# Tuning an antibody Fv against a bacterial pathogenicity locus protein

The target, a bacterial pathogenicity locus protein: MFFMKALEKHKTFTQIPTIGPSLAQDLIDLGFIDIHQLKGKDPQKLYDQFCKLKKQKVDRCVLYAFRLVVYFASHKKKDPKKLKWWAFKD

The starting Fv: VH: EVQLQQSGPELEKPGASVKISCMASGYTFTIYPMNWVKQSNGKSLEWIGNILSFNDNIRYNQKFKDKATLTVDKSSSTAYMQLKSLTSEDSAVYYCARDLGPNIFDIVMEYWGQGTSVTVSS VL: DIVMTQSPATLSVTPGDRVSLSCRASQSVRNFLHWYQQKSHESPRLLIKYASQTGIPSRFSGSGSGSDFTLSINSVEPEDVGVYYCQNGYSLTTTFGSGTKLEIK

The predicted pose of the binder on its target:
Amino acid sequence: MFFMKALEKHKTFTQIPTIGPSLAQDLIDLGFIDIHQLKGKDPQKLYDQFCKLKKQKVDRCVLYAFRLVVYFASHKKKDPKKLKWWAFKD
Amino acid sequence: EVQLQQSGPELEKPGASVKISCMASGYTFTIYPMNWVKQSNGKSLEWIGNILSFNDNIRYNQKFKDKATLTVDKSSSTAYMQLKSLTSEDSAVYYCARDLGPNIFDIVMEYWGQGTSVTVSS
Amino acid sequence: DIVMTQSPATLSVTPGDRVSLSCRASQSVRNFLHWYQQKSHESPRLLIKYASQTGIPSRFSGSGSGSDFTLSINSVEPEDVGVYYCQNGYSLTTTFGSGTKLEIK
Repeated sequence: MFFMKALEKHKTFTQIPTIGPSLAQDLIDLGFIDIHQLKGKDPQKLYDQFCKLKKQKVDRCVLYAFRLVVYFASHKKKDPKKLKWWAFKD
Repeated sequence: EVQLQQSGPELEKPGASVKISCMASGYTFTIYPMNWVKQSNGKSLEWIGNILSFNDNIRYNQKFKDKATLTVDKSSSTAYMQLKSLTSEDSAVYYCARDLGPNIFDIVMEYWGQGTSVTVSS
Repeated sequence: DIVMTQSPATLSVTPGDRVSLSCRASQSVRNFLHWYQQKSHESPRLLIKYASQTGIPSRFSGSGSGSDFTLSINSVEPEDVGVYYCQNGYSLTTTFGSGTKLEIK
């Protein structure tokens, strides 16, 4: 029961290609429970908050993933070429 | 079917370097991270790092950062791990292992190579 | 690093026994805990992912969350001999337990 409930909480985020349960939990820990809450957020600020939460500088790929999640939340029509975190590399 | 075929056993002298290969087939090589794992006889498994060959995104366990170098050859779908400045502590079986999916931070090793034995002589 | 502590180090059993293997994390890993089986002269094999699943074969199951986890085998068979490892899969790096060796009396 515990396992199934945790994975169901993750679904709003794991619907995004290349976003898995681990990063979905990180978004929940940052206070997000629904994808719509990410609309218009600044990915760099999310990344900085995440590094503060983890008390270390996290892999830059997490910033790319935050860019993807904000893009996904902010667009009704999504470019298939952008539905992967590495598409948001500097 | 997914297959990971590693290079054969290595016998080396202290101070030398060795490069182990892992040839992948049966999936889109570039979008799944490839992990490397060390197993010393009678000891626990240790994660060395992984590489995502799409853009050469590489992560290392801090313990192995100065020992191992991870690379890929996209044209042959082959991952490599080089170990430098070999000592007897580097004698182990080394595995390549593919992640369950191309998800960031979800390190779940679904497919494993057969292992490569490295022996560092006295 | 999160330290993964497995117990017992060795478990000797009779076929048909119900057994439990323990894995304890030094801090919470939520449900990001995975189990691997390694038989003699073989590579590790993913057995259970995300802590609490029925495995394949179904006599294997995982339970627990947070920092205390159990791998259960409800009726041990001779082919289950091997070493069982838990892995922390939630973190910037991953760590393995030292393993529990399962053997037949």

The site is largely helical. VH reaches the target's Trp85 and Trp86, its acidic Asp59 and a nonpolar patch around Cys61 and Val62. VL covers the helix running from target Pro21 to Asp29, and both chains meet target Ser22. Numbering is sequential along each chain, and residues without a VH or VL label belong to the target.

Nothing here is measured in the lab: the structures and the effect of each swap are computed predictions.

## Round 1

The swap is VH aspartate 106 to tyrosine. The aspartate lies against Gly20 and hydrogen-bonds to the Ser22 backbone. The variant is expected to be a far weaker binder than the start, and no reliable pose emerges. A small carboxylate probably suits the exposed amides at the beginning of this helix, where a ring would crowd.

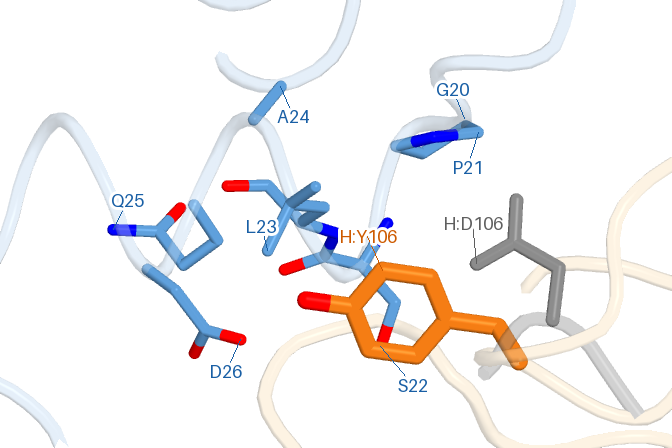
VH aspartate 106 to tyrosine, overlaid on the earlier pose near Gly20 and Ser22, with the old side chain gray, the new orange and target residues blue. The close-ups each come from a single predicted structure, whose polar contacts are dashed; the discussion ignores those that don't recur across predictions.

## Round 2

VL tyrosine 50 to histidine comes with VL tyrosine 90 to glutamine. The first tyrosine rests on Pro21; the second touches Ser22 and hydrogen-bonds to Asp26 and Lys54. Together they give what is expected to be a much weaker binder, with no dependable placement. Lost ring packing or lost reach could be responsible, and the two swaps cannot be separated.

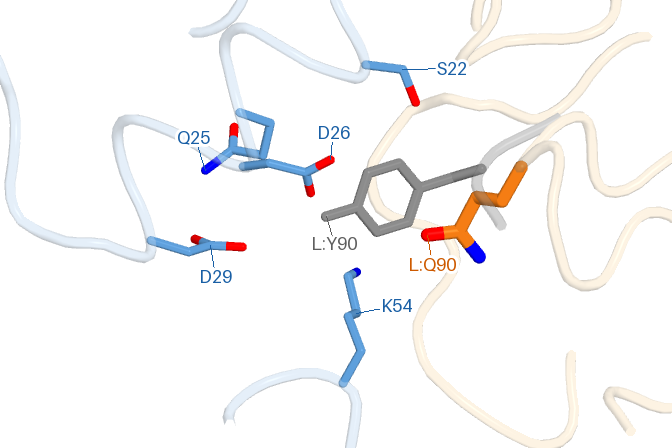
VL tyrosine 90 to glutamine, overlaid on the earlier pose beside Ser22, Asp26 and Lys54.

## Round 3

VH asparagine 103 to glutamine lengthens an amide that sits against Thr18 and Gly20. Predicted binding is about the same, and the start remains the running best. Glutamine keeps only Gly20, while VL Tyr90 slips off Ser22, suggesting that neither lost contact matters much.

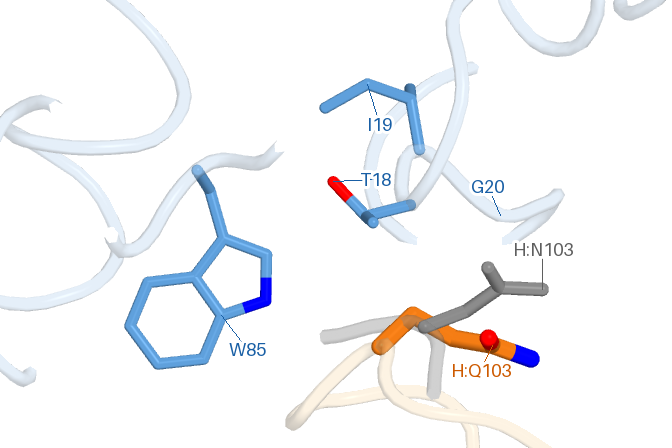
VH asparagine 103 to glutamine beside Thr18, Ile19 and Gly20.

## Round 4

This round pairs VH phenylalanine 54 to tryptophan with VH arginine 59 to tyrosine. The phenylalanine leans on Trp86, and the arginine forms a salt bridge with target Asp59. The result is expected to be a far weaker binder and cannot be placed with confidence. Losing the charge pair is a plausible cause, though the larger ring may also fit poorly.

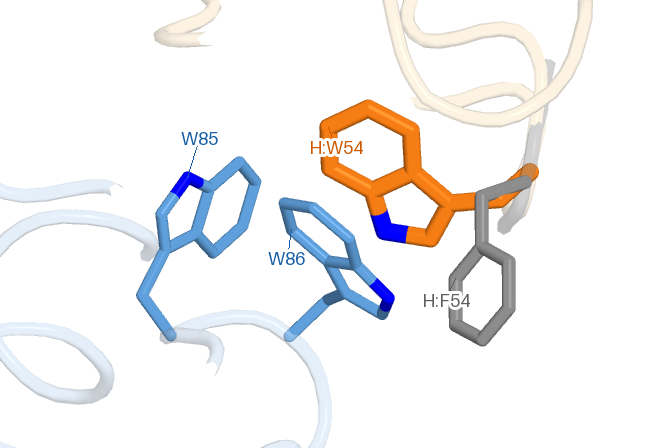
VH phenylalanine 54 to tryptophan, overlaid on the earlier pose near Trp85 and Trp86.

## Round 5

VL asparagine 31 to arginine changes a residue that only grazes Phe3 and Ala6. The design is expected to be a comparable binder, and the swap is not kept. Arginine merely brushes Phe3, and VL Tyr90 again leaves Ser22. This rim position seems to contribute little.

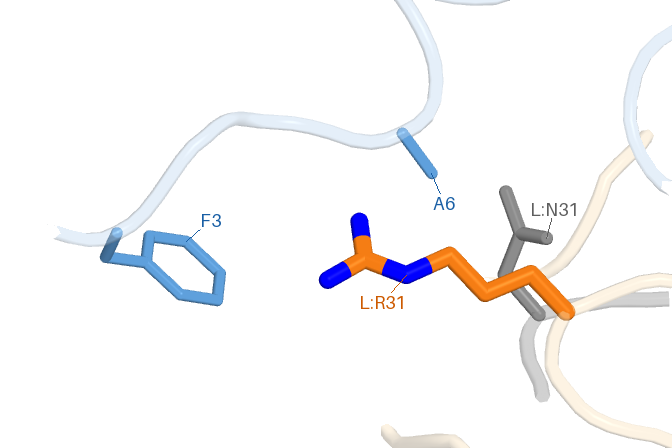
VL asparagine 31 to arginine near Phe3 and Ala6.

## Round 6

VL arginine 30 to glutamate is combined with VL serine 52 to glutamate. The arginine lies along Gln25 and pairs with Asp29, while the serine touches Phe3. A much weaker binder is expected, and its pose is uncertain. One glutamate would likely repel Asp29 and the other would put charge beside a nonpolar ring; either could hurt.

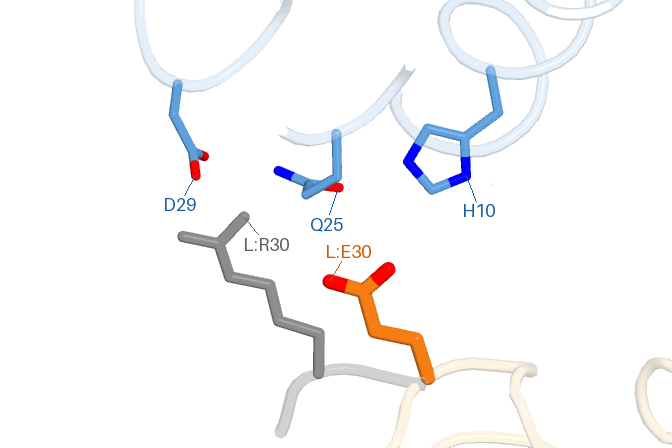
VL arginine 30 to glutamate with His10, Gln25 and Asp29.

## Round 7

VL tyrosine 50 to isoleucine replaces the ring resting on Pro21, this time as a lone swap. The variant is expected to be a far weaker binder, with no trustworthy pose. Proline often stacks well against an aromatic face, which a branched aliphatic group probably cannot mimic.

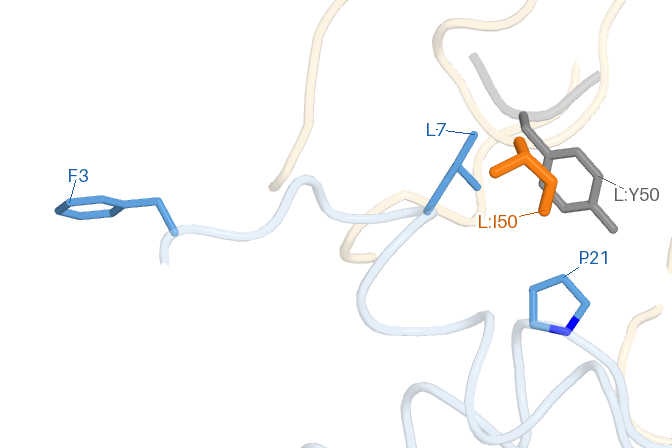
VL tyrosine 50 to isoleucine near Phe3, Leu7 and Pro21.

## Round 8

Here VH asparagine 55 to tryptophan joins VL phenylalanine 32 to methionine. The asparagine scarcely reaches Lys89, whereas the phenylalanine covers Pro21, Ser22 and Gln25. This Fv is expected to be a much weaker binder and finds no convincing placement. Flexible methionine may cover the helix poorly, but the tryptophan's bulk could also be at fault.

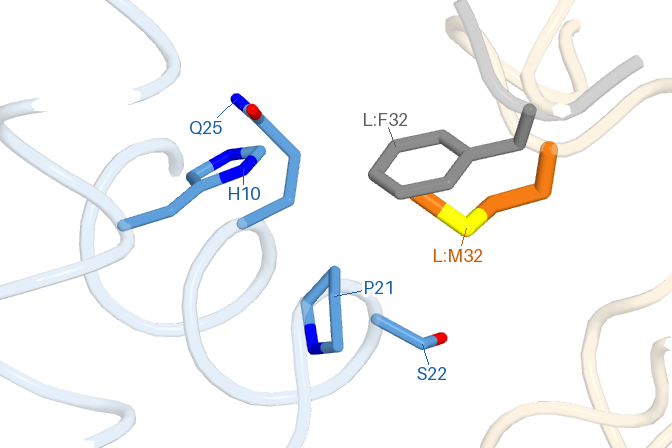
VL phenylalanine 32 to methionine beside Pro21, Ser22 and Gln25.

## Round 9

VH asparagine 57 to serine shortens a side chain in glancing contact with Asp59. The design is expected to be a stronger binder and becomes the running best. Serine hydrogen-bonds to Asp59, VH Phe105 gains Phe50, and VL Tyr90 loses Ser22. The compact hydroxyl probably meets the carboxylate more comfortably than the amide does.

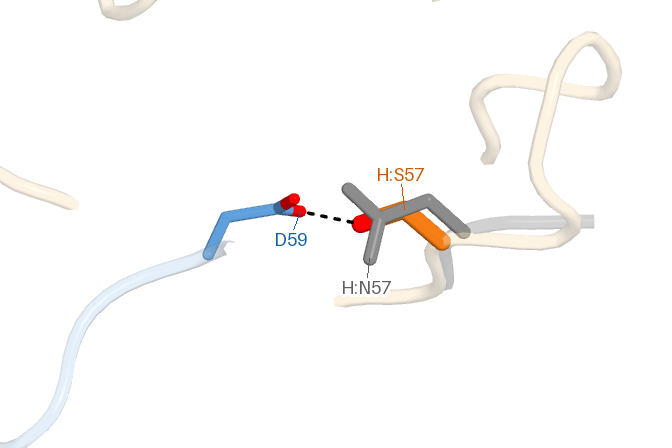
VH asparagine 57 to serine beside Asp59, with the old binder overlaid on the new pose.

## Round 10

With VH Ser57 in place, the swaps are VH isoleucine 104 to tyrosine and VL leucine 92 to glycine. The isoleucine now nestles among Cys61, Val62 and Trp85, and the leucine meets Gln56 and Val58. The pair is expected to make a far weaker binder, with the pose unresolved. Tyrosine may overfill one spot, glycine may leave the other bare, or both.

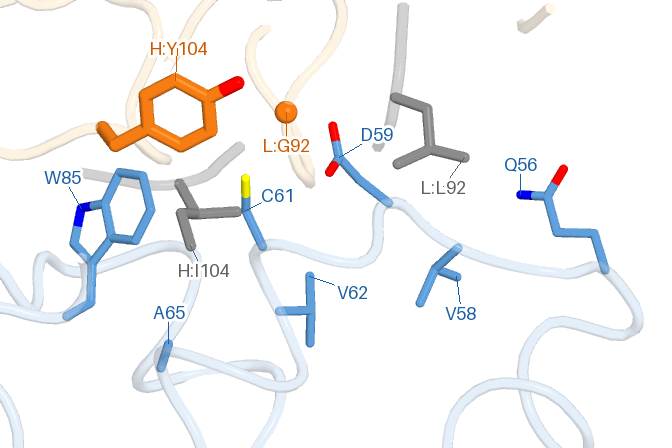
VH isoleucine 104 to tyrosine and VL leucine 92 to glycine, with Gln56, Val58, Cys61, Val62 and Trp85.

## Round 11

VH asparagine 103 to arginine accompanies VL asparagine 31 to aspartate. The former asparagine contacts Thr18 and Gly20; the latter skims Ala6 and Leu7. This variant is expected to be a weaker binder than the running best.

Arginine lies on Gly20 and Pro21, the aspartate has no lasting contact, and the pose shifts. VH Leu52 gains Trp86 and VH Phe105 gains Leu23, but VH Ile31 loses Trp86 and VH Phe54 loses Trp85 and Lys89. That trade may be the cost, though neither swap is isolated.

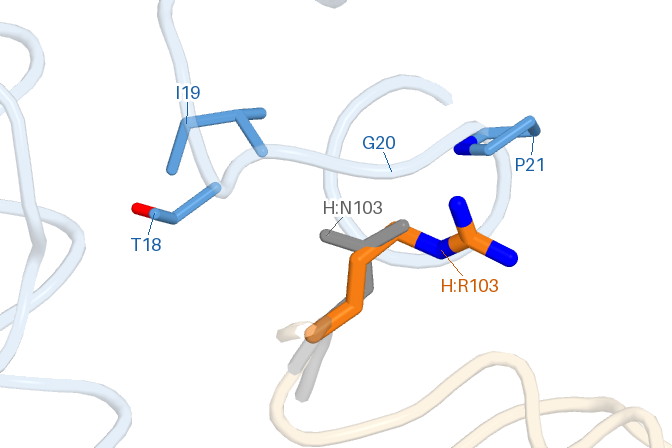
VH asparagine 103 to arginine along Thr18 to Pro21.

## Round 12

VH phenylalanine 105 to leucine alters a residue seated against Phe50 and Val62. A stronger binder is expected, so the swap joins VH Ser57 in the running best. Leucine keeps both partners and its backbone hydrogen-bonds to Ser22, while VH Asp106 also gains a bond to that serine. The smaller hydrophobe may let the loop settle closer.

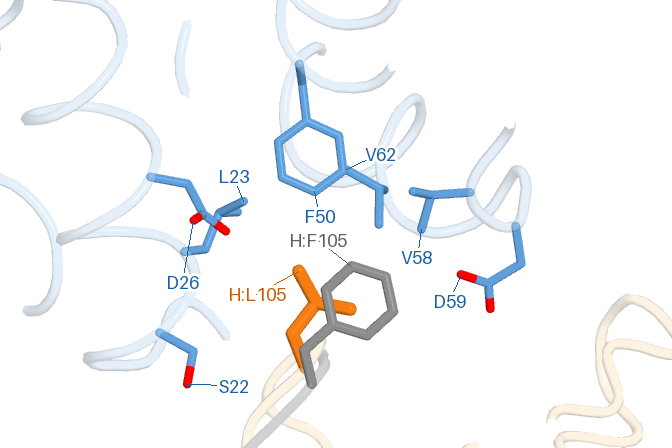
VH phenylalanine 105 to leucine among Ser22, Phe50 and Val62.

## Round 13

VL tyrosine 50 to valine again changes the residue over Pro21. The outcome is expected to be a much weaker binder, lacking a reliable pose. Taken with isoleucine, this suggests that hydrophobicity alone cannot replace the broad tyrosine ring.

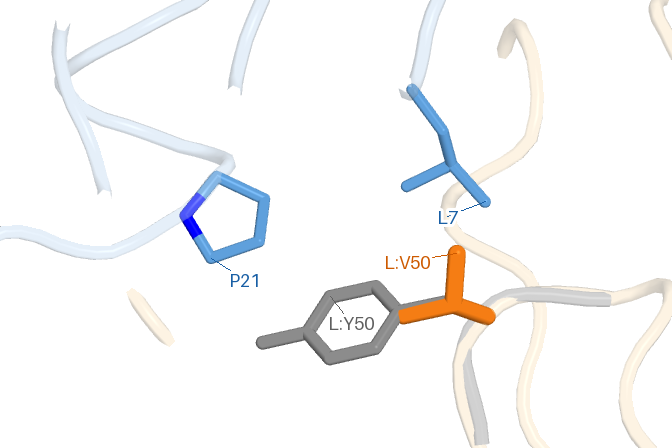
VL tyrosine 50 to valine, overlaid on the earlier pose near Leu7 and Pro21.

## Round 14

VL phenylalanine 32 to tyrosine adds a hydroxyl to the ring covering Pro21, Ser22 and Gln25. Even this is expected to give a far weaker binder. There is no dependable structure to show why, but the ring may sit too snugly to admit a polar atom at its tip.

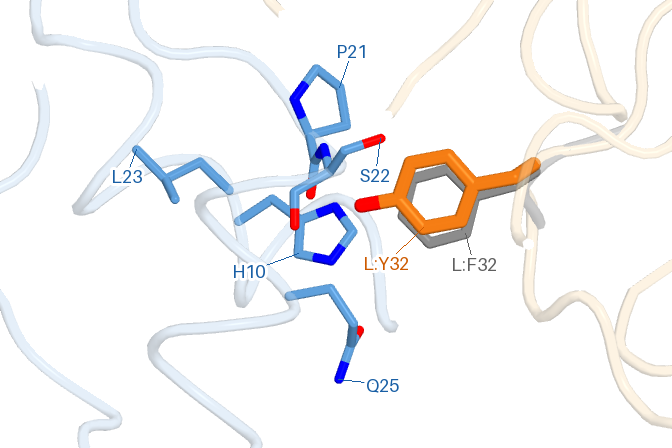
VL phenylalanine 32 to tyrosine, overlaid on the earlier pose beside Pro21, Ser22 and Gln25.

## Round 15

VH threonine 28 to aspartate is tried with VH leucine 105 to tyrosine. The threonine has no consistent target contact; the leucine touches Phe50 and Val62 and bonds to Ser22 through its backbone. The combination is expected to be a weaker binder. Aspartate stays out of contact, while tyrosine keeps the packing but trades the Ser22 bond for one to the Asp59 backbone. Restored bulk at VH 105 is the likelier cause, although it is not tested alone.

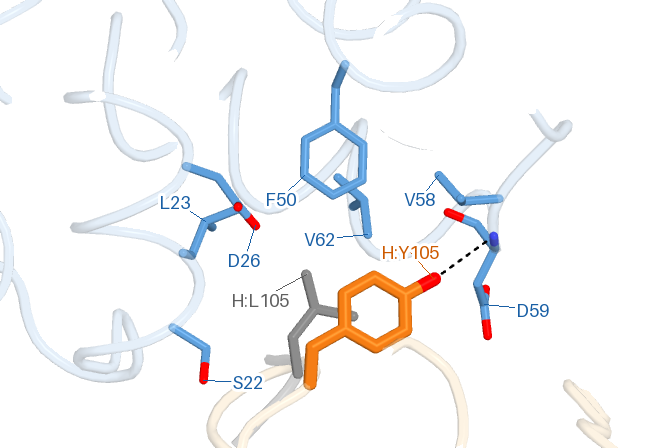
VH leucine 105 to tyrosine with Ser22, Phe50, Asp59 and Val62.

## Round 16

VH isoleucine 104 to valine trims the side chain lodged against Cys61, Val62 and Trp85. It is expected to be an equally good binder, so the running best retains isoleucine. Valine holds the same partners and adds Ala65, so either branched residue appears to fit.

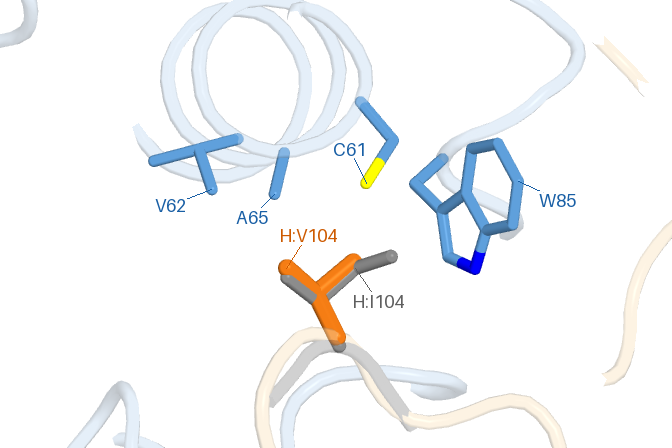
VH isoleucine 104 to valine among Cys61, Val62, Ala65 and Trp85.

## Round 17

VH proline 33 to tyrosine arrives with VH asparagine 103 to tyrosine. The proline makes no regular contact, and the asparagine lies against Thr18 and Gly20. This design is expected to be a stronger binder, and both swaps enter the running best. VH Tyr33 hydrogen-bonds to Asp59 and VH Tyr103 spreads across Thr18, Ile19 and Gly20, while VH Asp106 gives up its added bond to Ser22. Either tyrosine, or both, could supply the gain.

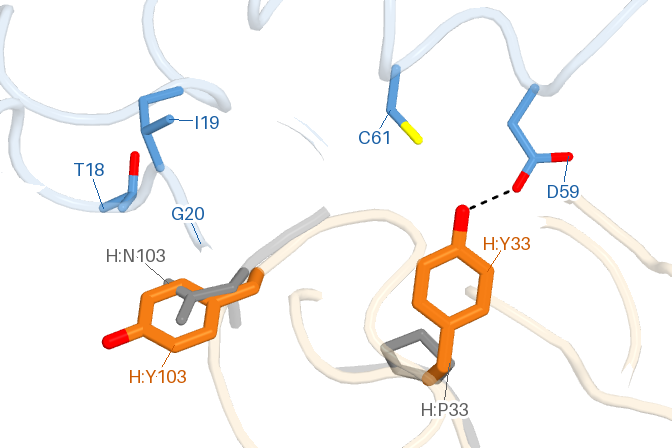
VH proline 33 to tyrosine and VH asparagine 103 to tyrosine, with Thr18, Ile19, Gly20 and Asp59.

## Round 18

VL leucine 92 to aspartate changes the residue against Gln56 and Val58. The variant is expected to be a far weaker binder, and its placement is uncertain. A carboxylate probably pays to shed water beside Val58 while replacing none of the leucine's packing.

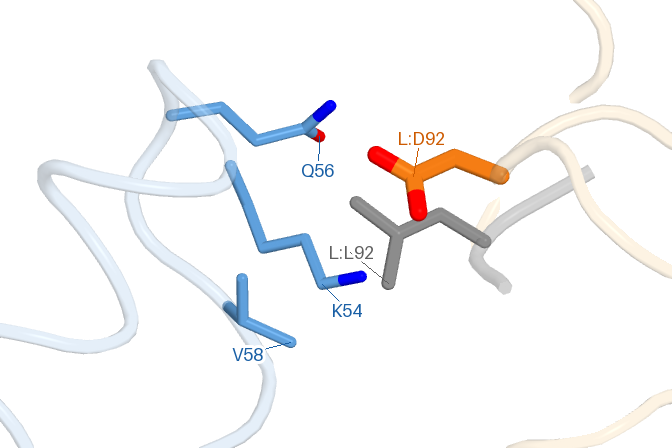
VL leucine 92 to aspartate, overlaid on the earlier pose near Lys54, Gln56 and Val58.

## The overall best design

The best design comes from round 17 and is expected to be a far stronger binder than the start. Its swaps are all in VH: proline 33 to tyrosine, asparagine 57 to serine, asparagine 103 to tyrosine and phenylalanine 105 to leucine.

Its sequence: VH: EVQLQQSGPELEKPGASVKISCMASGYTFTIYYMNWVKQSNGKSLEWIGNILSFNDSIRYNQKFKDKATLTVDKSSSTAYMQLKSLTSEDSAVYYCARDLGPYILDIVMEYWGQGTSVTVSS VL: DIVMTQSPATLSVTPGDRVSLSCRASQSVRNFLHWYQQKSHESPRLLIKYASQTGIPSRFSGSGSGSDFTLSINSVEPEDVGVYYCQNGYSLTTTFGSGTKLEIK

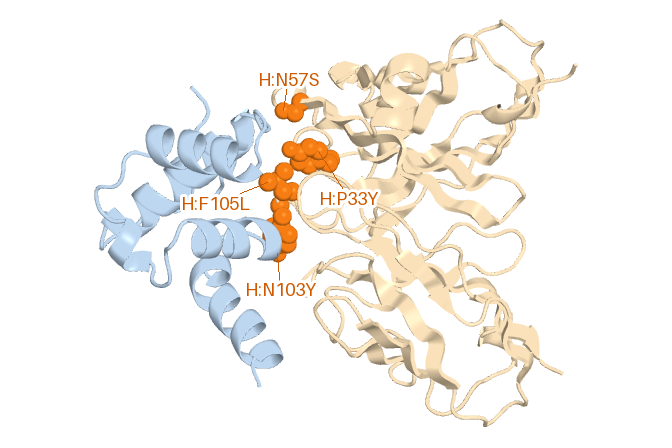
The final complex, with the target pale blue, the binder pale orange and side chains that differ from the start as orange spheres.

## What this target wants

The predictions favor compact aliphatic side chains at the center: isoleucine or valine at VH 104 against Cys61, Val62 and Trp85, and leucine over an aromatic at VH 105. Beside them, they favor VH Asp106 at the Ser22 backbone and polar partners around target Asp59, namely VH Ser57, Arg59 and Tyr33. VH Phe54 covers the target's tryptophans, and VH Tyr103 covers the Thr18 to Gly20 loop. Support for VH Tyr33, Phe54, Arg59 and Tyr103 comes only from paired swaps.

In VL, the predictions favor keeping Tyr50 and Phe32 on Pro21, Leu92 on Val58 and, less certainly, Arg30 opposite Asp29. They argue against aliphatic replacements at VL 50, an added hydroxyl at VL 32, acid beside Val58 or probably Asp29, and a bulky ring at VH 106.